# Side-chain swaps in a nanobody against an HNH endonuclease motif protein

The target is an HNH endonuclease signature motif containing protein from Actinomycetes, possibly a single domain of it.

Target sequence: MEFAPPQGHGRALVRVRRGQRQFREHLLAEQGQVCAFSGPAPERVLEAGHLYSYAQLGTHLRHGGLMLRRDIHRLFDDGMLSVSPSRLSVDVAPELARYPQYGRLHGQELHLRLRSEQVDWLAQHWQEHRATPM

Starting nanobody (VHH): QVQLVETGGGLVQAGGSLRLSCAASGNISSIFANGWFRQAPGKQRELVAAISRGGSTNYADSVKGRFTISRDNTKGSVYLQMNSLKPEDTAVYYCAAYQPIRRRRLEEYWGRGTQVTVSS

The site combines a largely loop stretch of the target, H50 to H63, with a helical surface bearing E117, D120, W121, Q124 and E128. It also includes F3, P6 and D77. Numbering is sequential along each chain and follows no antibody scheme.

All structures and outcomes here are computed rather than measured. Each trial applies swaps to the current lead, the best nanobody so far.

## Trial 1: S52T/S56A/P100E

S52T/S56A/P100E ranks worse than the starting design, which remains the current lead. The swaps alter two CDR2 serines and replace a rigid CDR3 proline with an acid. Neither design is placed reliably on the target, so contacts cannot explain the result.

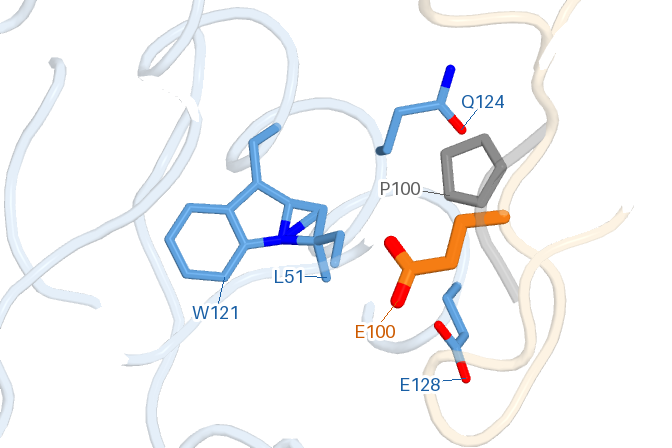
P100E near target L51, W121, Q124 and E128, with the old binder laid onto the new pose (old side chain gray, new orange, target blue). The close-ups each come from a single predicted structure, whose polar contacts are dashed; the discussion ignores those that don't recur across predictions.

## Trial 2: Q99S

Q99S is expected to help and is carried forward. The nanobody now adopts a credible pose, although the serine makes no consistent target contact. A smaller side chain may let CDR3 settle more favorably, an indirect effect that the contacts cannot confirm.

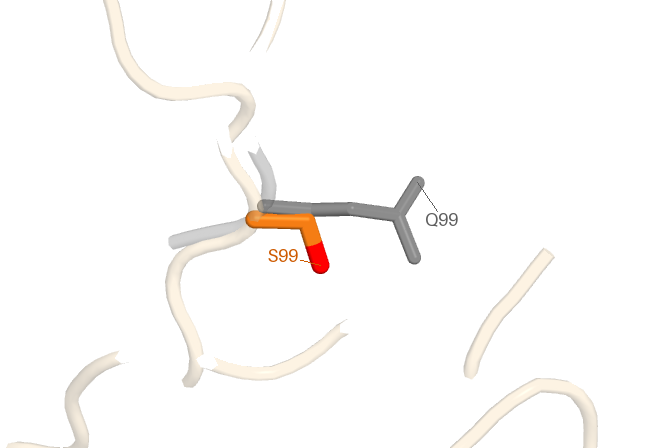
Q99S, with no target residue close enough to draw.

## Trial 3: I101G

I101G brings a large predicted loss. The CDR3 isoleucine has no lasting contact with the target, yet the pose becomes uncertain without it. Glycine may loosen the loop in this sequence background.

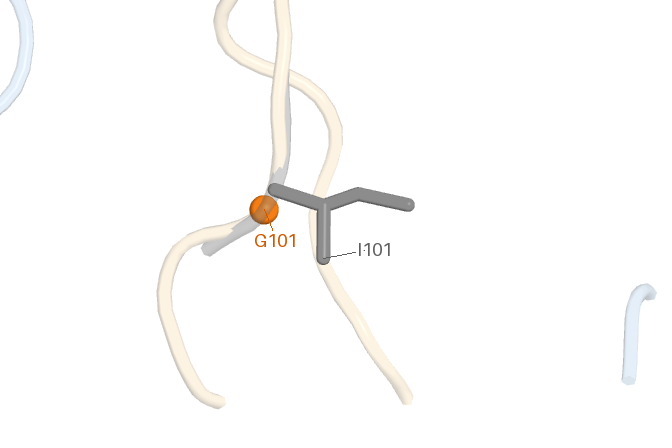
I101G, with no target residue within drawing distance.

## Trial 4: F32S/A33I

F32S/A33I is strongly disfavored by the calculation. In CDR1 of the current lead, F32 rests against target D120, W121 and Q124, while A33 only grazes target Y54, L57 and L61. The variant has no dependable pose. Losing the aromatic cover over the target helix is a plausible cause, but the two swaps are not separated.

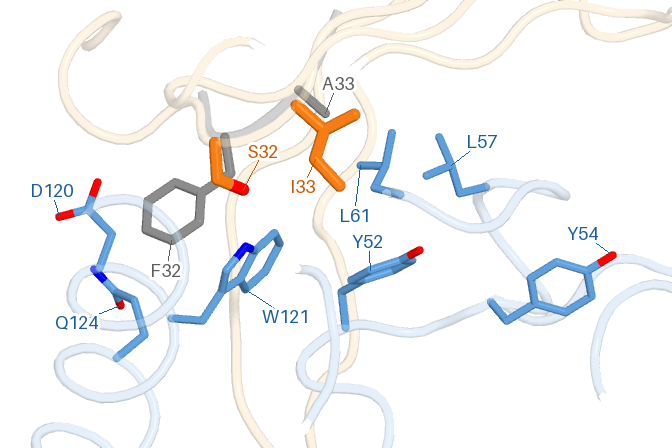
F32S/A33I among target Y52, Y54, L57, L61, D120, W121 and Q124.

## Trial 5: I51Q

With I51Q, predicted binding is reduced. This CDR2 isoleucine only brushes target L61, and glutamine leaves the placement unclear. The position usually faces a nanobody's core, so a polar side chain may weaken the support beneath the loop.

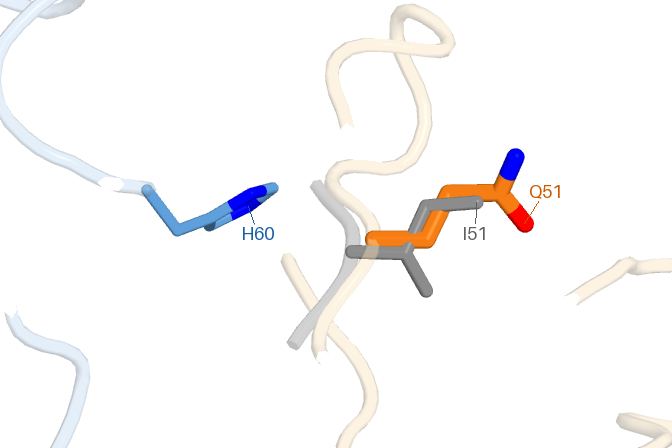
I51Q beside target H60.

## Trial 6: F32S/S56D/E107Q

F32S/S56D/E107Q is expected to hurt. It again removes the binder's F32 ring and also replaces S56, which hydrogen-bonds to target E117. Binder E107 has no regular partner on the target. Without a trustworthy new pose, the loss cannot be assigned to one swap.

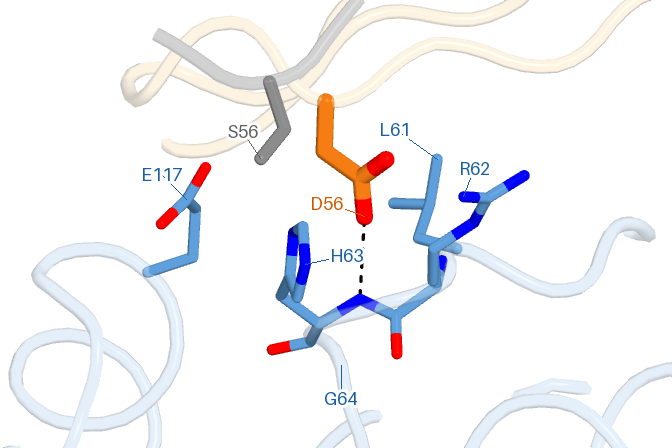
S56D near target L61, R62, H63, G64 and E117.

## Trial 7: F32Y/Y98F

F32Y/Y98F ranks far worse than the current lead. Binder F32, against the target helix, gains a hydroxyl, while binder Y98, against target L57, loses one. Both swaps are chemically modest, yet the pose becomes unreliable, and either could be responsible.

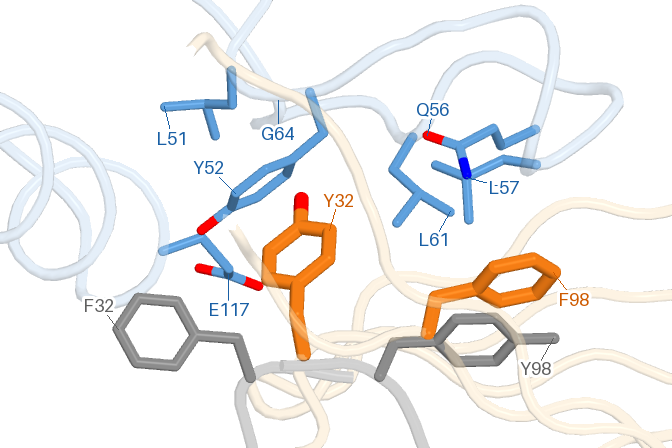
F32Y/Y98F with target residues including Y52, Q56, L57, L61 and E117.

## Trial 8: S56D/L106F

The calculation disfavors S56D/L106F. Besides replacing the serine that bonds to target E117, it enlarges a CDR3 leucine that lies against target Y54 and W121 and whose backbone bonds to target Q56. Phenylalanine may fit that space poorly, though no clear pose emerges to show it.

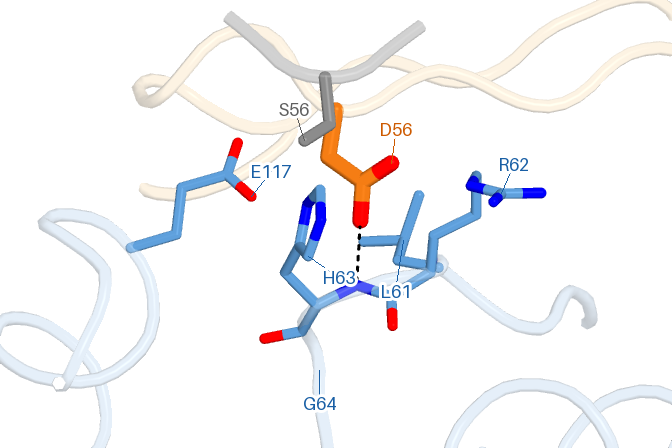
S56D alongside target L61, R62, H63, G64 and E117.

## Trial 9: R104T/R105D

Predicted binding is greatly reduced by R104T/R105D. In CDR3, R104 lies along target L51 and Y52, hydrogen-bonds to the target backbone at H50 and S53, and forms a salt bridge with target D77. Binder R105 merely skims target Q56. The variant cannot be placed with confidence, and the richer contacts of R104 make its removal the likelier cause.

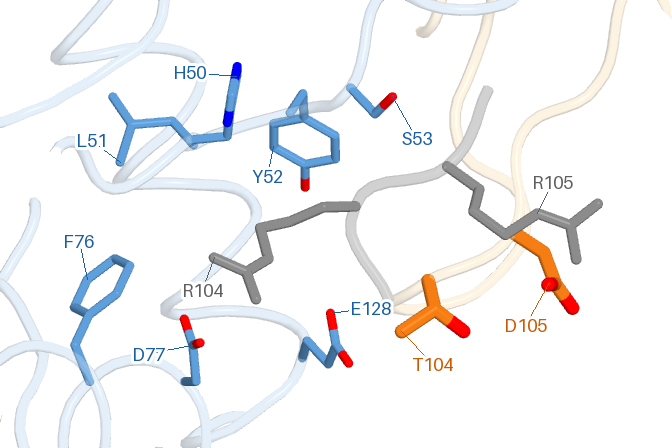
R104T/R105D laid onto the earlier design's pose, near target H50, L51, Y52, S53 and D77.

## Trial 10: A33I/S56D

A33I/S56D gives a large predicted gain and becomes the current lead. The pose shifts. Where alanine hardly reached the target, binder I33 now nestles among target Y52, L57, L61 and W121, a hydrophobic patch suited to a larger nonpolar side chain.

Binder D56 trades the serine's bond to target E117 for contact with target L61, R62 and H63, including hydrogen bonds to the backbone and side chain of H63. It also sits near the like charge of target E117, a possible cost. Both swaps appeared earlier in losing combinations, and neither can take sole credit here.

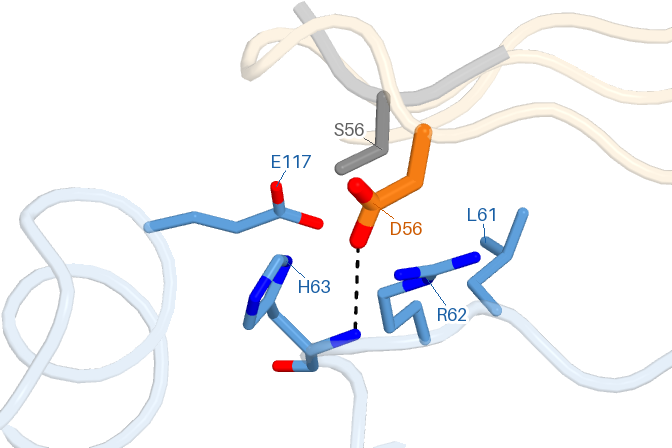
S56D with target L61, R62, H63 and E117.

## Trial 11: F32S/N58G/I101G

F32S/N58G/I101G is expected to hurt badly. The binder loses the F32 ring against the helix, the N58 hydrogen bonds to target T59 and H60, and a faint contact between I101 and target E128. No convincing pose remains, and any of these losses may contribute.

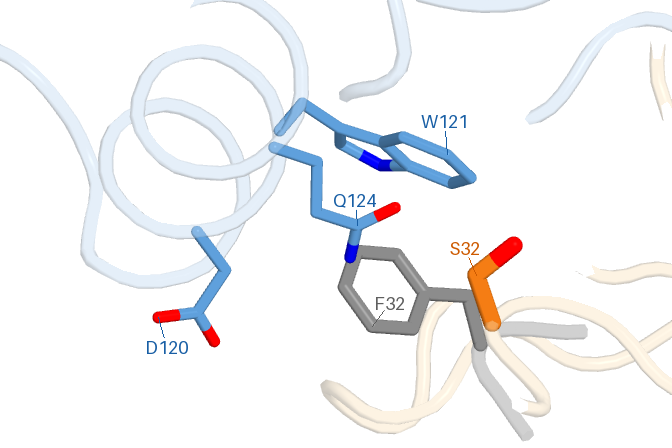
F32S opposite target D120, W121 and Q124.

## Trial 12: R104I

R104I ranks far worse. In a shifted pose, isoleucine still lies against target L51 and Y52 and keeps the backbone bond with target S53. However, the salt bridge to target D77 and the bond to the target H50 backbone disappear. This suggests that nonpolar contact cannot substitute for arginine's charged, hydrogen-bonding tip.

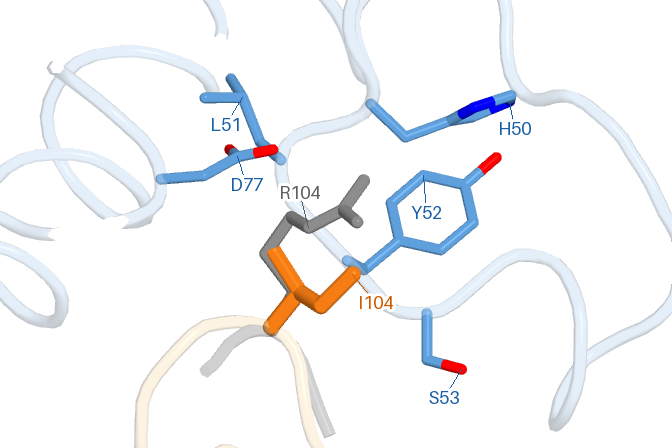
R104I beside target H50, L51, Y52, S53 and D77.

## Trial 13: N58G

N58G alone is a predicted loss. The CDR2 asparagine hydrogen-bonds to target T59 and the backbone of target H60, whereas glycine makes only glancing contact with that loop. Binder P100 also loses its contact with target W121, so the amide may help position the wider interface.

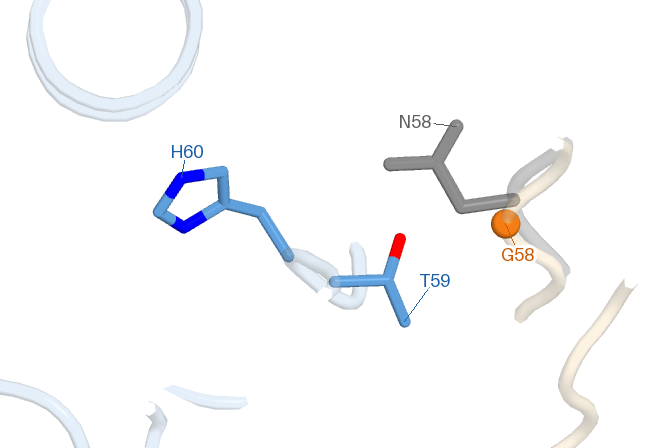
N58G next to target T59 and H60.

## Trial 14: I33V/L106I

The calculation strongly disfavors I33V/L106I. Binder I33 and L106 both press against target Y52 and W121, and shortening one while moving the other's branch point leaves the pose unresolved. Since both remain hydrophobic, exact shape probably matters at one or both positions.

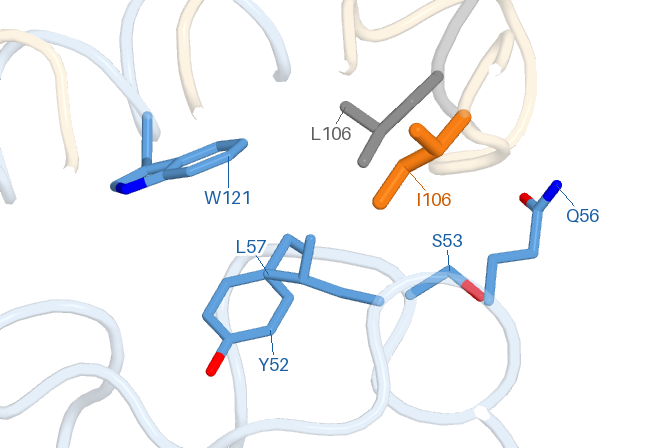
L106I among target Y52, S53, Q56, L57 and W121.

## Trial 15: Y98F/I101G/E108A

Predicted binding is improved by Y98F/I101G/E108A, and all three CDR3 swaps join the current lead. Binder F98 keeps the contact with target L57. The binder gives up the E108 hydrogen bond to target Q56, along with the contacts of I101 and R102 with target E128.

These changes do not explain the gain. I101G ranked far worse alone in trial 3, so its effect may depend on the surrounding sequence.

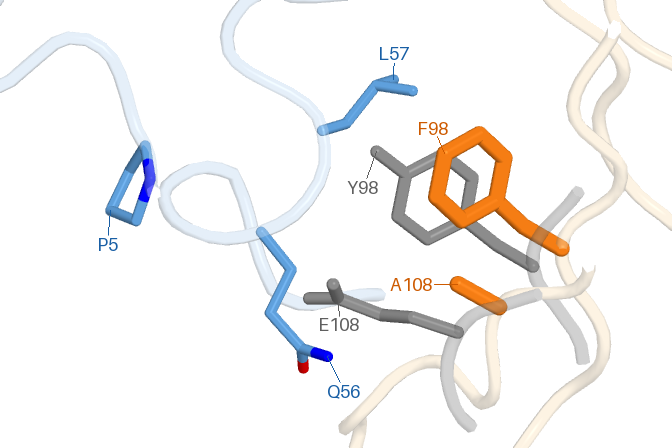
Y98F/E108A near target P5, Q56 and L57.

## Trial 16: S52T/G54I/G55P

S52T/G54I/G55P produces a large predicted loss. Binder S52 and the G54 backbone both hydrogen-bond to target E117, and their replacements touch it without those bonds. P55 makes no sustained contact, and binder D56 loses its bonds to target H63 while gaining one to the target R62 backbone. Added bulk and rigidity probably distort this CDR2 turn.

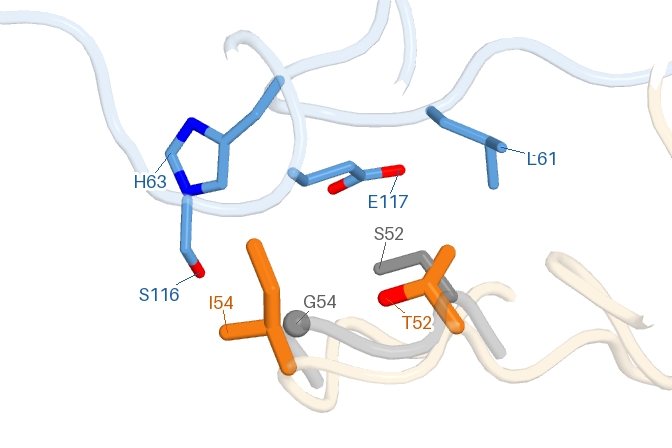
S52T/G54I with target L61, H63, S116 and E117.

## Trial 17: G54L/R105E

G54L/R105E is expected to hurt considerably. Leucine leans on target S116 and E117 but lacks the glycine's backbone bond to E117. Binder position 105 keeps its marginal contact with target S53 and Q56. The missing bond echoes trial 16, although the charge reversal may also contribute.

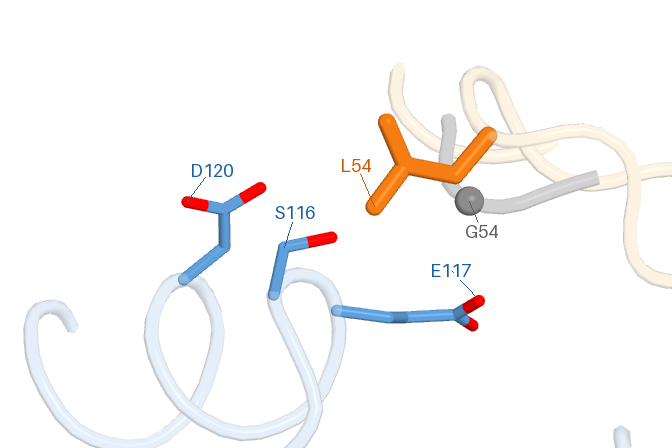
G54L beside target S116, E117 and D120.

## The resulting design and the target's preferences

The best design overall comes from trial 15 and carries A33I/S56D/Y98F/Q99S/I101G/E108A. It ranks far better than the start, and its interface is predicted with moderate confidence.

Final sequence: QVQLVETGGGLVQAGGSLRLSCAASGNISSIFINGWFRQAPGKQRELVAAISRGGDTNYADSVKGRFTISRDNTKGSVYLQMNSLKPEDTAVYYCAAFSPGRRRRLEAYWGRGTQVTVSS

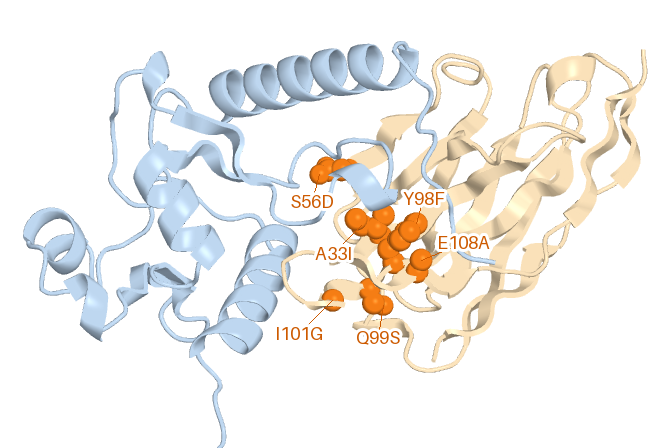
The whole final complex, with the target pale blue, the binder pale orange and side chains that differ from the start as orange spheres.

The predictions favor a closely fitted hydrophobic center. Binder I33 and L106 meet target Y52 and W121, binder F32 and P100 cover the helix around target W121 and Q124, and an aromatic ring at binder position 98 meets target L57. Framework residues F37, R45 and W110 also surround target F3, though no trial tests them.

Around this center, the predictions favor specific polar partners on the binder: arginine at 104 for target D77 and H50, asparagine at 58 for target T59 and H60, and aspartate at 56, introduced together with I33, for target H63. Small residues at 52 and 54 preserve hydrogen bonds to target E117, and serine is preferred to glutamine at 99 despite lacking a stable contact.

The clearest changes to avoid are removing the charged tip of binder R104 or the amide of N58. Combined swaps also argue, less directly, against replacing F32, reshaping I33 or L106, and crowding the CDR2 turn with bulky side chains.